# Shaping a minibinder against a bacterial DUF5615 protein

Our target was a bacterial DUF5615 domain-containing protein, or possibly one domain of it: MSIKFLLDENIPYALIDLLESRGFTVMHLKRIGKGGIRNGEVYEFAEKNKMWIITRDADFQNIKKFNTYNVAGIILIKLTLTKTDYLLKSLKRFLDKYNDKLSEKRLIIVEDYVVRVY

Our starting point was this 73-residue minibinder: QQQNSGKYYIIVPFPPGPLTKGEKKEIIRYLLRVLKEENPEEAEELEKEFEKAQNDDDFDDLLELLRRRLRRQ

Backbone model:
């Protein structure tokens, strides 16, 4: 598996287990001592390591910034419920059916009842 | 937003567990807003069907129609 994920500091650790069980490489900003870094630094780290960013920070839906950095992709979580099992189930359903969307650089926005792919 | 090439929608299934009538209506309203962005004519049609809907079978039918329309397949 060549897909790598970089999880924003506010993403639950339980998502690491889900992603690793699927064969993905996962880093979590808080666990690597980079909690609280600026969004530009997150972009730069992901670009250097060719990672997909998973985040709740709406700044990452900025299409101009997305096009500026050569990251592997972005998954923006826009779920209204913060419960971990809700996030895990939403992401699991996405990965089960739409894993092929990770093969190209994309901006993916996961909402309560839809997923938007750019 | 309109300059995004390759844009399309993928529906994530509803929250797990049984849905109340109120939850079904909330999801229908949400999906109608999403459909309106892509196909206002179909959204208007289904908004009228939503206004007539009264029971769980009506809401389940609308949910399935909306899921199919939004998949674009």
């Amino acid at each position: 598996m060549s897909i790598k994920f970089l999880l924003d500091e506010n993403i639950p650790y339980a998502l690491i287990d889900l992603l690793e069980s699927r064969g993905f490489t996962v880093m979590h900003l808080k666990r690597i001592g980079k909690g609280g870094i600026r969004n530009g630094e997150v972009y730069e780290f992901a670009e250097k390591n060719k990672m997909w960013i998973i985040t709740r920070d709406a700044d990452f839906q900025n299409i101009k910034k997305f096009n500026t950095y050569n990251v592997a992709g972005i998954i923006l979580i826009k779920l209204t419920l913060t419960k971990t099992d809700y996030l895990l189930k939403s992401l699991k359903r996405f990965l089960d059916k739409y894993n092929d969307k990770l093969s190209e650089k994309r901006l993916i926005i996961v909402e309560d009842y839809v997923v938007r792919v750019y | 937003q309109q300059q995004n090439s390759g844009k399309y929608y993928i529906i994530v299934p509803f929250p797990p567990g049984p849905l109340t009538k109120g939850e079904k209506k909330e999801i229908i309203r949400y999906l109608l807003r999403v459909l309106k962005e892509e196909n206002p004519e179909e959204a208007e049609e289904l908004e009228k069907e939503f206004e007539k809907a009264q029971n769980d079978d009506d809401f389940d039918d609308l949910l399935e129609l909306l899921r199919r329309r939004l998949r674009r397949q």

The site centered on a target strand running from Val114 to Tyr118, the preceding loop with Glu111 and Tyr113, and helical residues including Arg93, Tyr98 and Lys101. The binder paired its backbone with that strand, while its first helix reached Glu111, Tyr113, Val114 and Arg116 of the target.

All the structures here were modeled, and the effects on binding are estimates that no experiment has tested. At each step, mutations were made in the best binder so far, which I'll call the parent sequence.

## Step 1: Positions 8, 14 and 31

We began with Tyr8 to Ile, Phe14 to Tyr and Leu31 to Gln, and computed binding went down sharply. The variant could not be placed on the target with confidence. In the parent sequence, Tyr8 had hydrogen-bonded to target Lys101 and paired backbones with Val117, whereas Phe14 and Leu31 only grazed the target. Any of the three mutations could have been responsible, and none was kept.

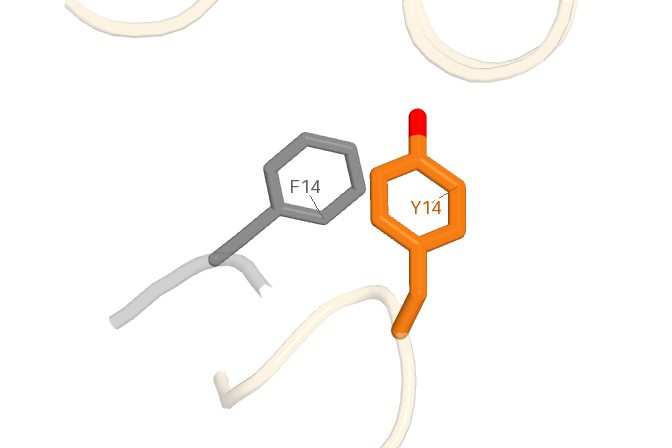
Phe14 to Tyr, overlaid on the earlier pose with no target residue near enough to draw; close-ups show old side chains in gray, new ones in orange and target residues in blue. Here and below, any dashes link polar atoms that lie close in one sampled model; the text goes by what most predictions agree on, which may be fewer bonds.

## Step 2: Position 71

Arg71 to Asp, in the binder's third helix, ranked far better and became the parent sequence. The arginine had made no lasting target contact, and the aspartate only brushed target Tyr98. But the whole pose shifted. Binder Tyr8 gave up its packing on target Lys101 and its backbone bond to Val117, hydrogen-bonding instead to Arg116 and resting against Arg116 and Tyr118. Binder Lys7 lost its packing on target Tyr118. Reversing the charge may have eased repulsion near the target's Lys97 and Lys101, letting the binder settle differently.

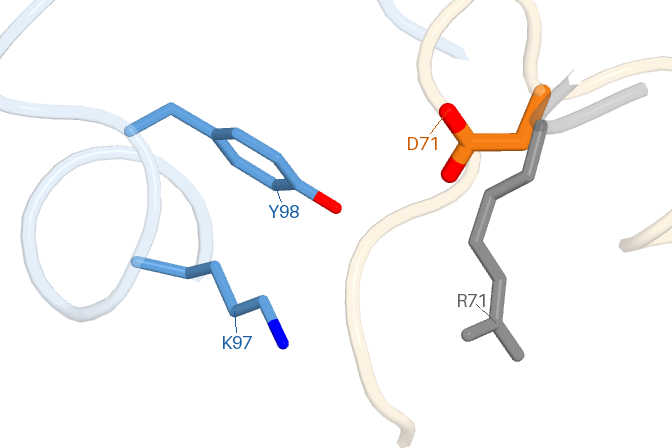
Arg71 to Asp, with target Lys97 and Tyr98.

## Step 3: Position 13

Pro13 to Leu, in the loop after the binder's first strand, was expected to enhance affinity and was carried forward. Proline had rested against target Arg93 and Val115. Leucine lay against Phe94, Tyr98 and Val115 and formed a backbone hydrogen bond with target Tyr113. Binder Pro15 also gained packing on that tyrosine, although Gln73 lost a hydrogen bond to target Lys101. Leucine probably offered two things: a larger side chain for a hydrophobic patch, and the backbone NH that proline lacks.

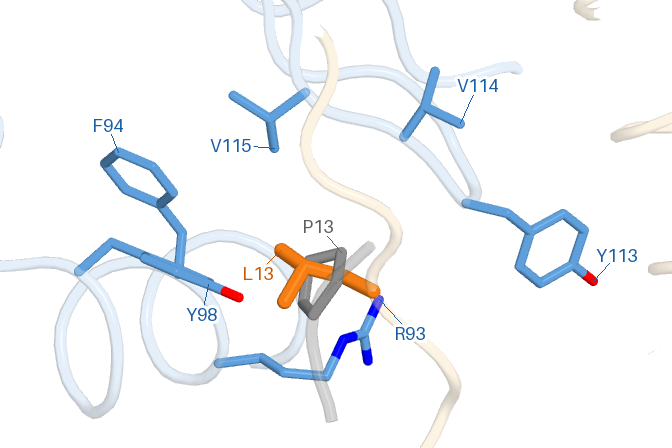
Pro13 to Leu, with target Arg93, Phe94, Tyr98, Tyr113 and Val115.

## Step 4: Positions 11, 14 and 68

With Ile11 to Leu, Phe14 to Ile and Arg68 to Gln, computed binding went up, and all three joined the parent sequence. On the binder's strand, Leu11 kept the packing with target Tyr98 and the backbone bond to Val115, while also reaching Lys101 and Val117. Position 14 stayed peripheral, and position 68 had no steady contact either way. Binder Val12 gained a hydrogen bond from its backbone to target Tyr98, Leu13 and Pro15 settled against target Arg93, and Tyr9 lost a hydrogen bond to target Lys101. The strand and loop seemed to fit more closely, but no single mutation could be credited.

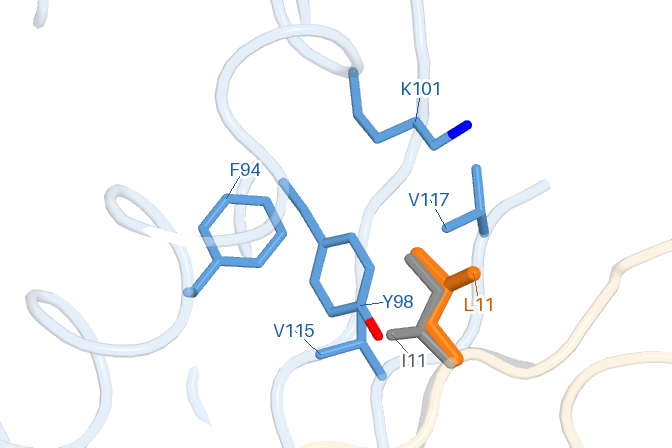
Ile11 to Leu, with target Phe94, Tyr98, Lys101, Val115 and Val117.

## Step 5: Positions 11, 15 and 30

Leu11 to Gln, Pro15 to Ala and Tyr30 to Ile together ranked far worse and were dropped. The pose shifted, and each position lost something. Gln11 no longer packed against target Lys101 or Val117, and Ala15 let go of target Tyr113. Ile30 lacked the tyrosine's hydrogen bond to target Glu111 and its packing on Asp112 and Val114. These losses plausibly added up, in unknown proportions.

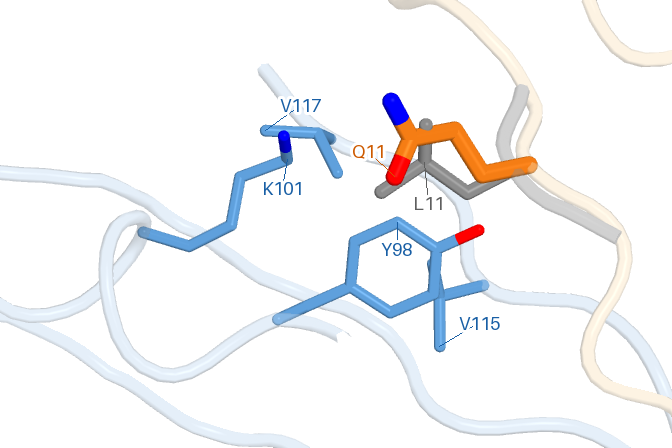
Leu11 to Gln, with target Tyr98, Lys101, Val115 and Val117.

## Step 6: Position 15

Pro15 to Thr was expected to reduce affinity greatly, so the parent sequence stood. The proline ring had sat against target Arg93 and Tyr113; with threonine, no reliable pose emerged. Proline likely supplied both a nonpolar surface and a backbone restraint that held this loop in shape.

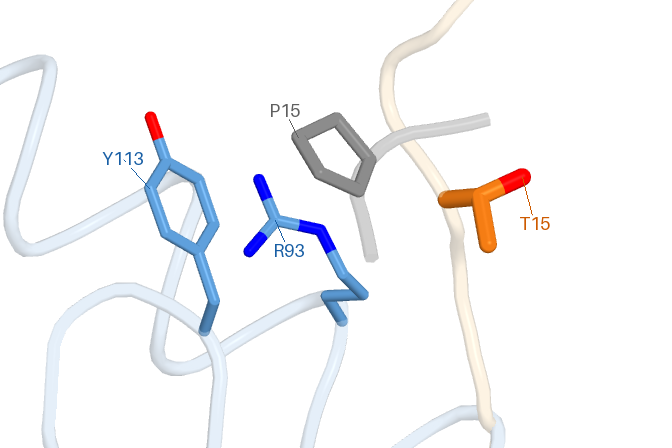
Pro15 to Thr, overlaid on the earlier pose, with target Arg93 and Tyr113.

## Step 7: Position 31

Computed binding went down with Leu31 to Ala, in the first helix, and leucine stayed. Its faint contacts with target Tyr113 and Val114 disappeared, while binder Leu13 gained packing on both. So little was lost at the interface that the cause may have lain in the binder's own hydrophobic packing.

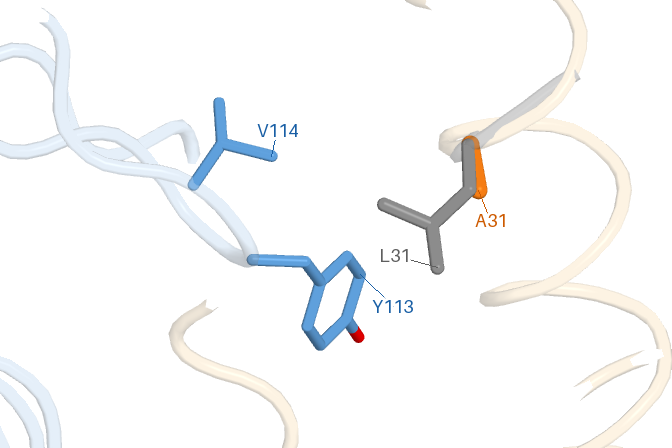
Leu31 to Ala, with target Tyr113 and Val114.

## Step 8: Positions 5, 6 and 58

Ser5 to Gly, Gly6 to Pro and Asp58 to Glu left computed binding about level and were not adopted. Position 5 lost a glancing contact with target Ile63, while Pro6 packed against target Ile63 and Tyr118, which glycine had only skimmed. Position 58, in the third helix, engaged the target in neither form.

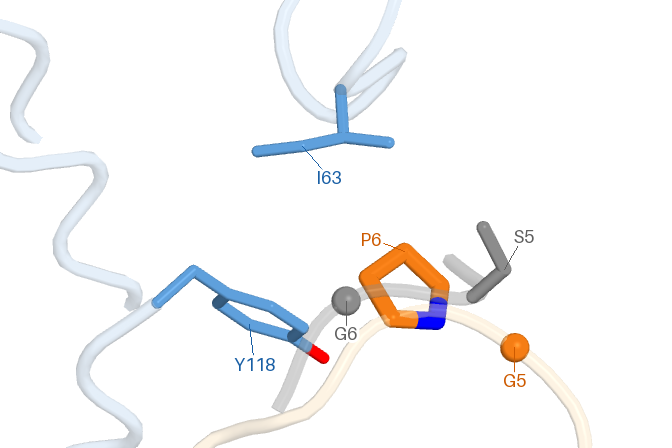
Gly6 to Pro and Ser5 to Gly, with target Ile63 and Tyr118.

## Step 9: Position 14

Ile14 to Pro ranked worse and was set aside. Isoleucine had lightly touched target Arg93 and Tyr113. Proline's backbone accepted a hydrogen bond from that arginine, and binder Leu13 gained packing on target Tyr113 and Val114, but Pro15 lost its packing on target Arg93. Two consecutive prolines may have constrained the loop in a less suitable shape.

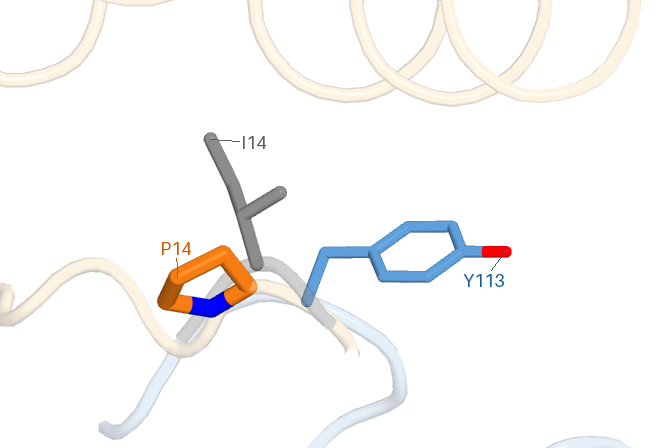
Ile14 to Pro, with target Tyr113.

## Step 10: Position 7

Lys7 to Asn made no appreciable difference to the ranking, and lysine remained. Both residues merely brushed target Val117 and Tyr118, suggesting that the positive charge in this loop contributed little.

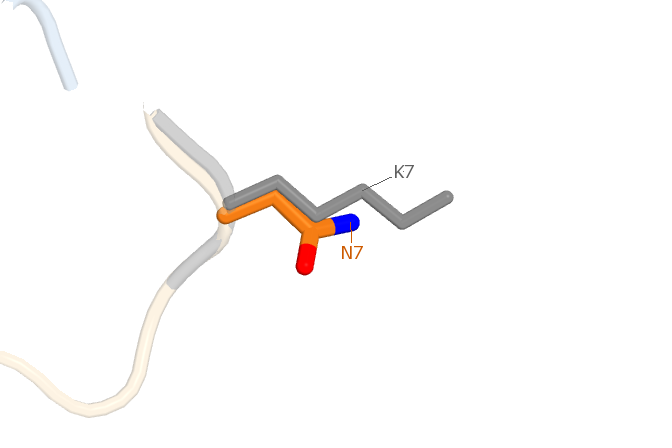
Lys7 to Asn, with no target residue near enough to draw.

## Step 11: Position 6

On its own, Gly6 to Pro ranked about the same as the parent sequence, which was retained. Proline again turned faint contacts with target Ile63 and Tyr118 into packing. Extra contact at this edge of the site apparently counted for little.

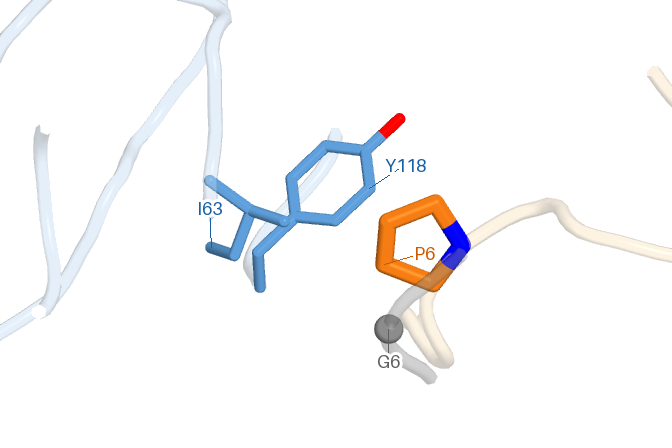
Gly6 to Pro, with target Ile63 and Tyr118.

## Step 12: Position 26

After Glu26 to Arg, in the first helix, expected affinity was essentially unchanged, and the mutation was not kept. Glutamate had hydrogen-bonded to target Tyr113, which arginine scarcely reached. That bond seemed dispensable, perhaps because water could take its place.

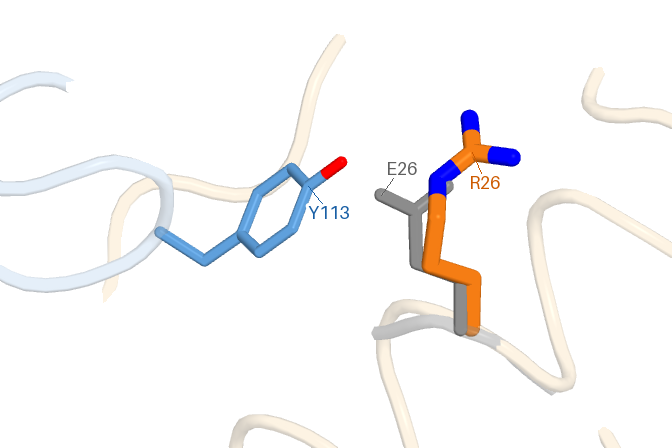
Glu26 to Arg, with target Tyr113.

## Step 13: Position 11

Computed binding held steady with Leu11 to Met, so leucine stayed. Methionine preserved the backbone bond to target Val115 and the packing on Tyr98, but traded Lys101 and Val117 for Lys97. Binder Leu13 exchanged target Tyr98 for Lys97, and Val12 lost its hydrogen bond to target Tyr98. A flexible hydrophobic side chain apparently allowed a different but comparable fit.

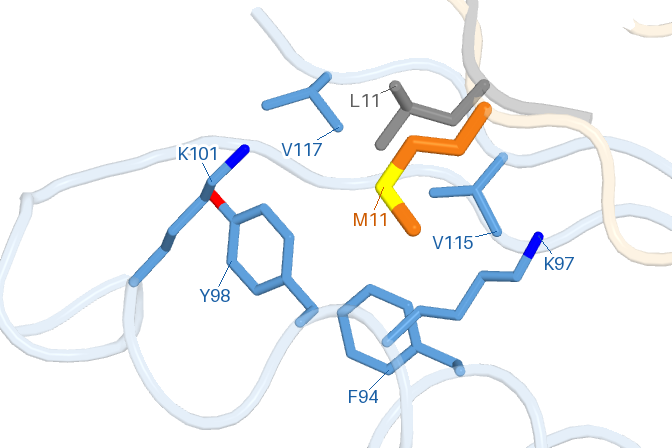
Leu11 to Met, with target Lys97, Tyr98, Lys101, Val115 and Val117.

## Step 14: Position 38

Glu38 to Val ranked roughly level with the parent sequence and went no further. The first helix lost a salt bridge to target Arg116, while binder Leu13 gained packing on target Val114. Binder Glu37 still paired with the same arginine, which may have cushioned the loss.

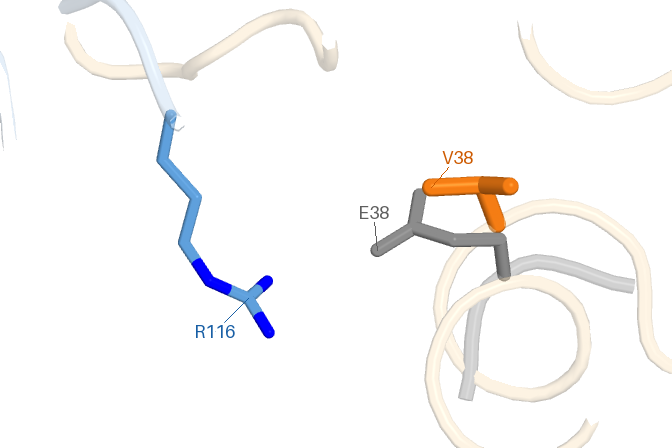
Glu38 to Val, with target Arg116.

## Step 15: Position 34

Val34 to Met was expected to reduce affinity and was discarded. Both side chains lay against target Val114, but with methionine, binder Glu38 lost its salt bridge to target Arg116. Losing that bridge had just been tolerated, so the contacts did not fully explain the result. The longer side chain may have crowded the space between the first helix and the target.

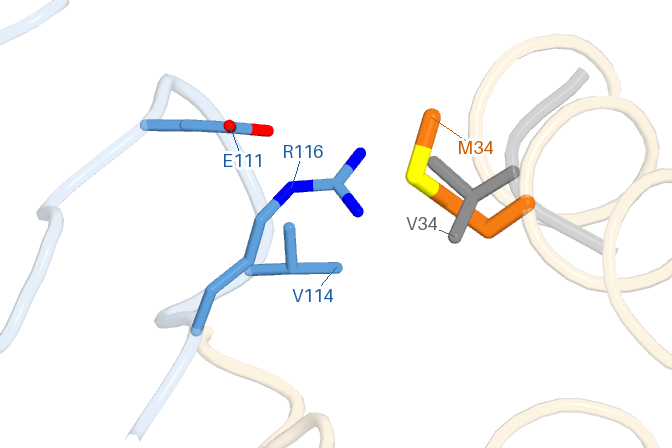
Val34 to Met, with target Glu111, Val114 and Arg116.

## Step 16: Positions 15, 31 and 37

Pro15 to Val, Leu31 to Ser and Glu37 to Gln sent computed binding steeply down, and none was retained. There was no trustworthy pose to inspect. The mutations removed the ring that had met target Arg93 and Tyr113, a hydrophobic helix residue, and a charge paired with target Arg116. Positions 15 and 31 were already sensitive individually, so the role of Glu37 remained open.

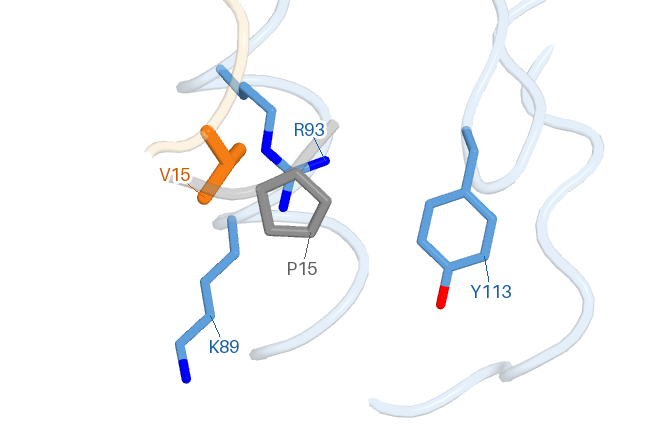
Pro15 to Val, overlaid on the earlier pose, with target Lys89, Arg93 and Tyr113.

## Step 17: Position 31

Leu31 to Asn ranked far worse, leaving the parent sequence in place. Although leucine had only grazed target Tyr113 and Val114, this variant could not be positioned reliably. A role in the binder's core would fit every substitution here: alanine would leave a cavity, and asparagine would bury a polar group, as glutamine and serine might have done in the combined steps.

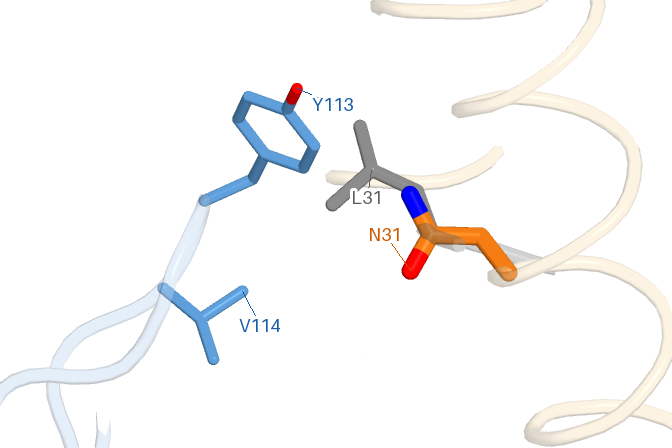
Leu31 to Asn, overlaid on the earlier pose, with target Tyr113 and Val114.

## Step 18: Position 1

Gln1 to Asp left expected affinity much as it was and was not adopted. Neither residue held a steady contact with the target, as one might expect of a loose chain end.

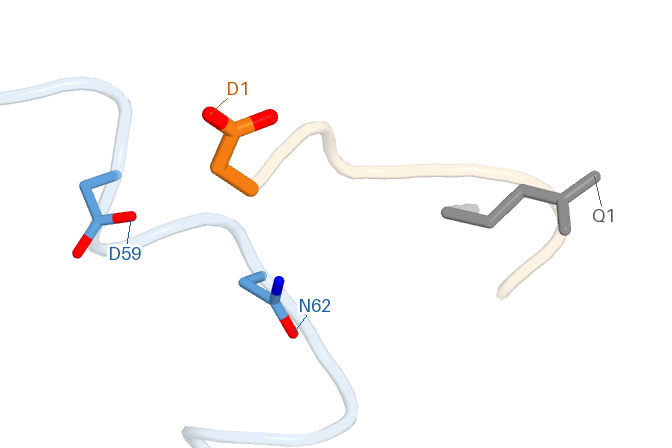
Gln1 to Asp, with the old binder overlaid on the new pose, beside target Asp59 and Asn62.

## The resulting design

The best design was the one from step 4, which ranked far better than the start: QQQNSGKYYILVLIPPGPLTKGEKKEIIRYLLRVLKEENPEEAEELEKEFEKAQNDDDFDDLLELLRQRLDRQ

It carried Ile11 to Leu, Pro13 to Leu, Phe14 to Ile, Arg68 to Gln and Arg71 to Asp, and its interface was predicted with confidence.

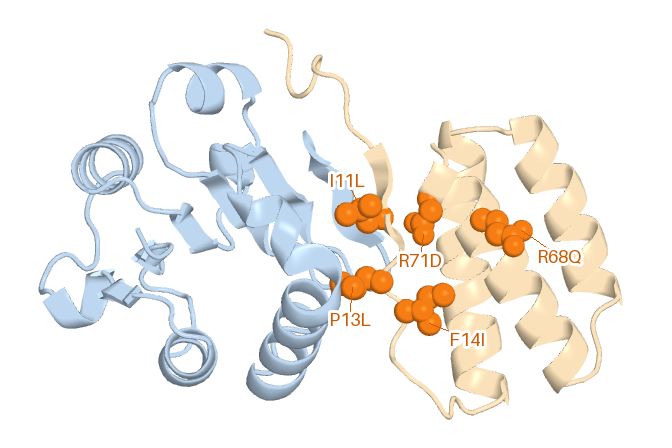
The final complex, with the target in pale blue, the binder in pale orange and side chains that differ from the start as orange spheres.

So what did this target want from a binder? First, the predictions favored backbone pairing, with binder Tyr9, Leu11 and Leu13 bonded to target Val117, Val115 and Tyr113, respectively. Along that stretch they favored hydrophobic side chains: leucine or methionine at 11 against target Tyr98, leucine at 13 against target Phe94 and Val115, and proline at 15 against target Arg93 and Tyr113. Binder Tyr8 covered target Arg116 and Tyr118 at the other end.

Second, they favored a well-supported helix alongside. Binder Ile27, Tyr30 and a compact Val34 covered target Tyr113 and Val114, with Tyr30 also bonding to target Glu111, and Glu37 and Glu38 meeting target Arg116. Two positions with hardly any target contact mattered as well: leucine was preferred at 31, and aspartate over arginine at 71.

The predictions were largely indifferent to the mutations tried near the binder's N-terminus and at 26 and 38. They argued against proline at 13 or 14, replacing the proline at 15, a small or polar residue at 31, and the longer methionine at 34.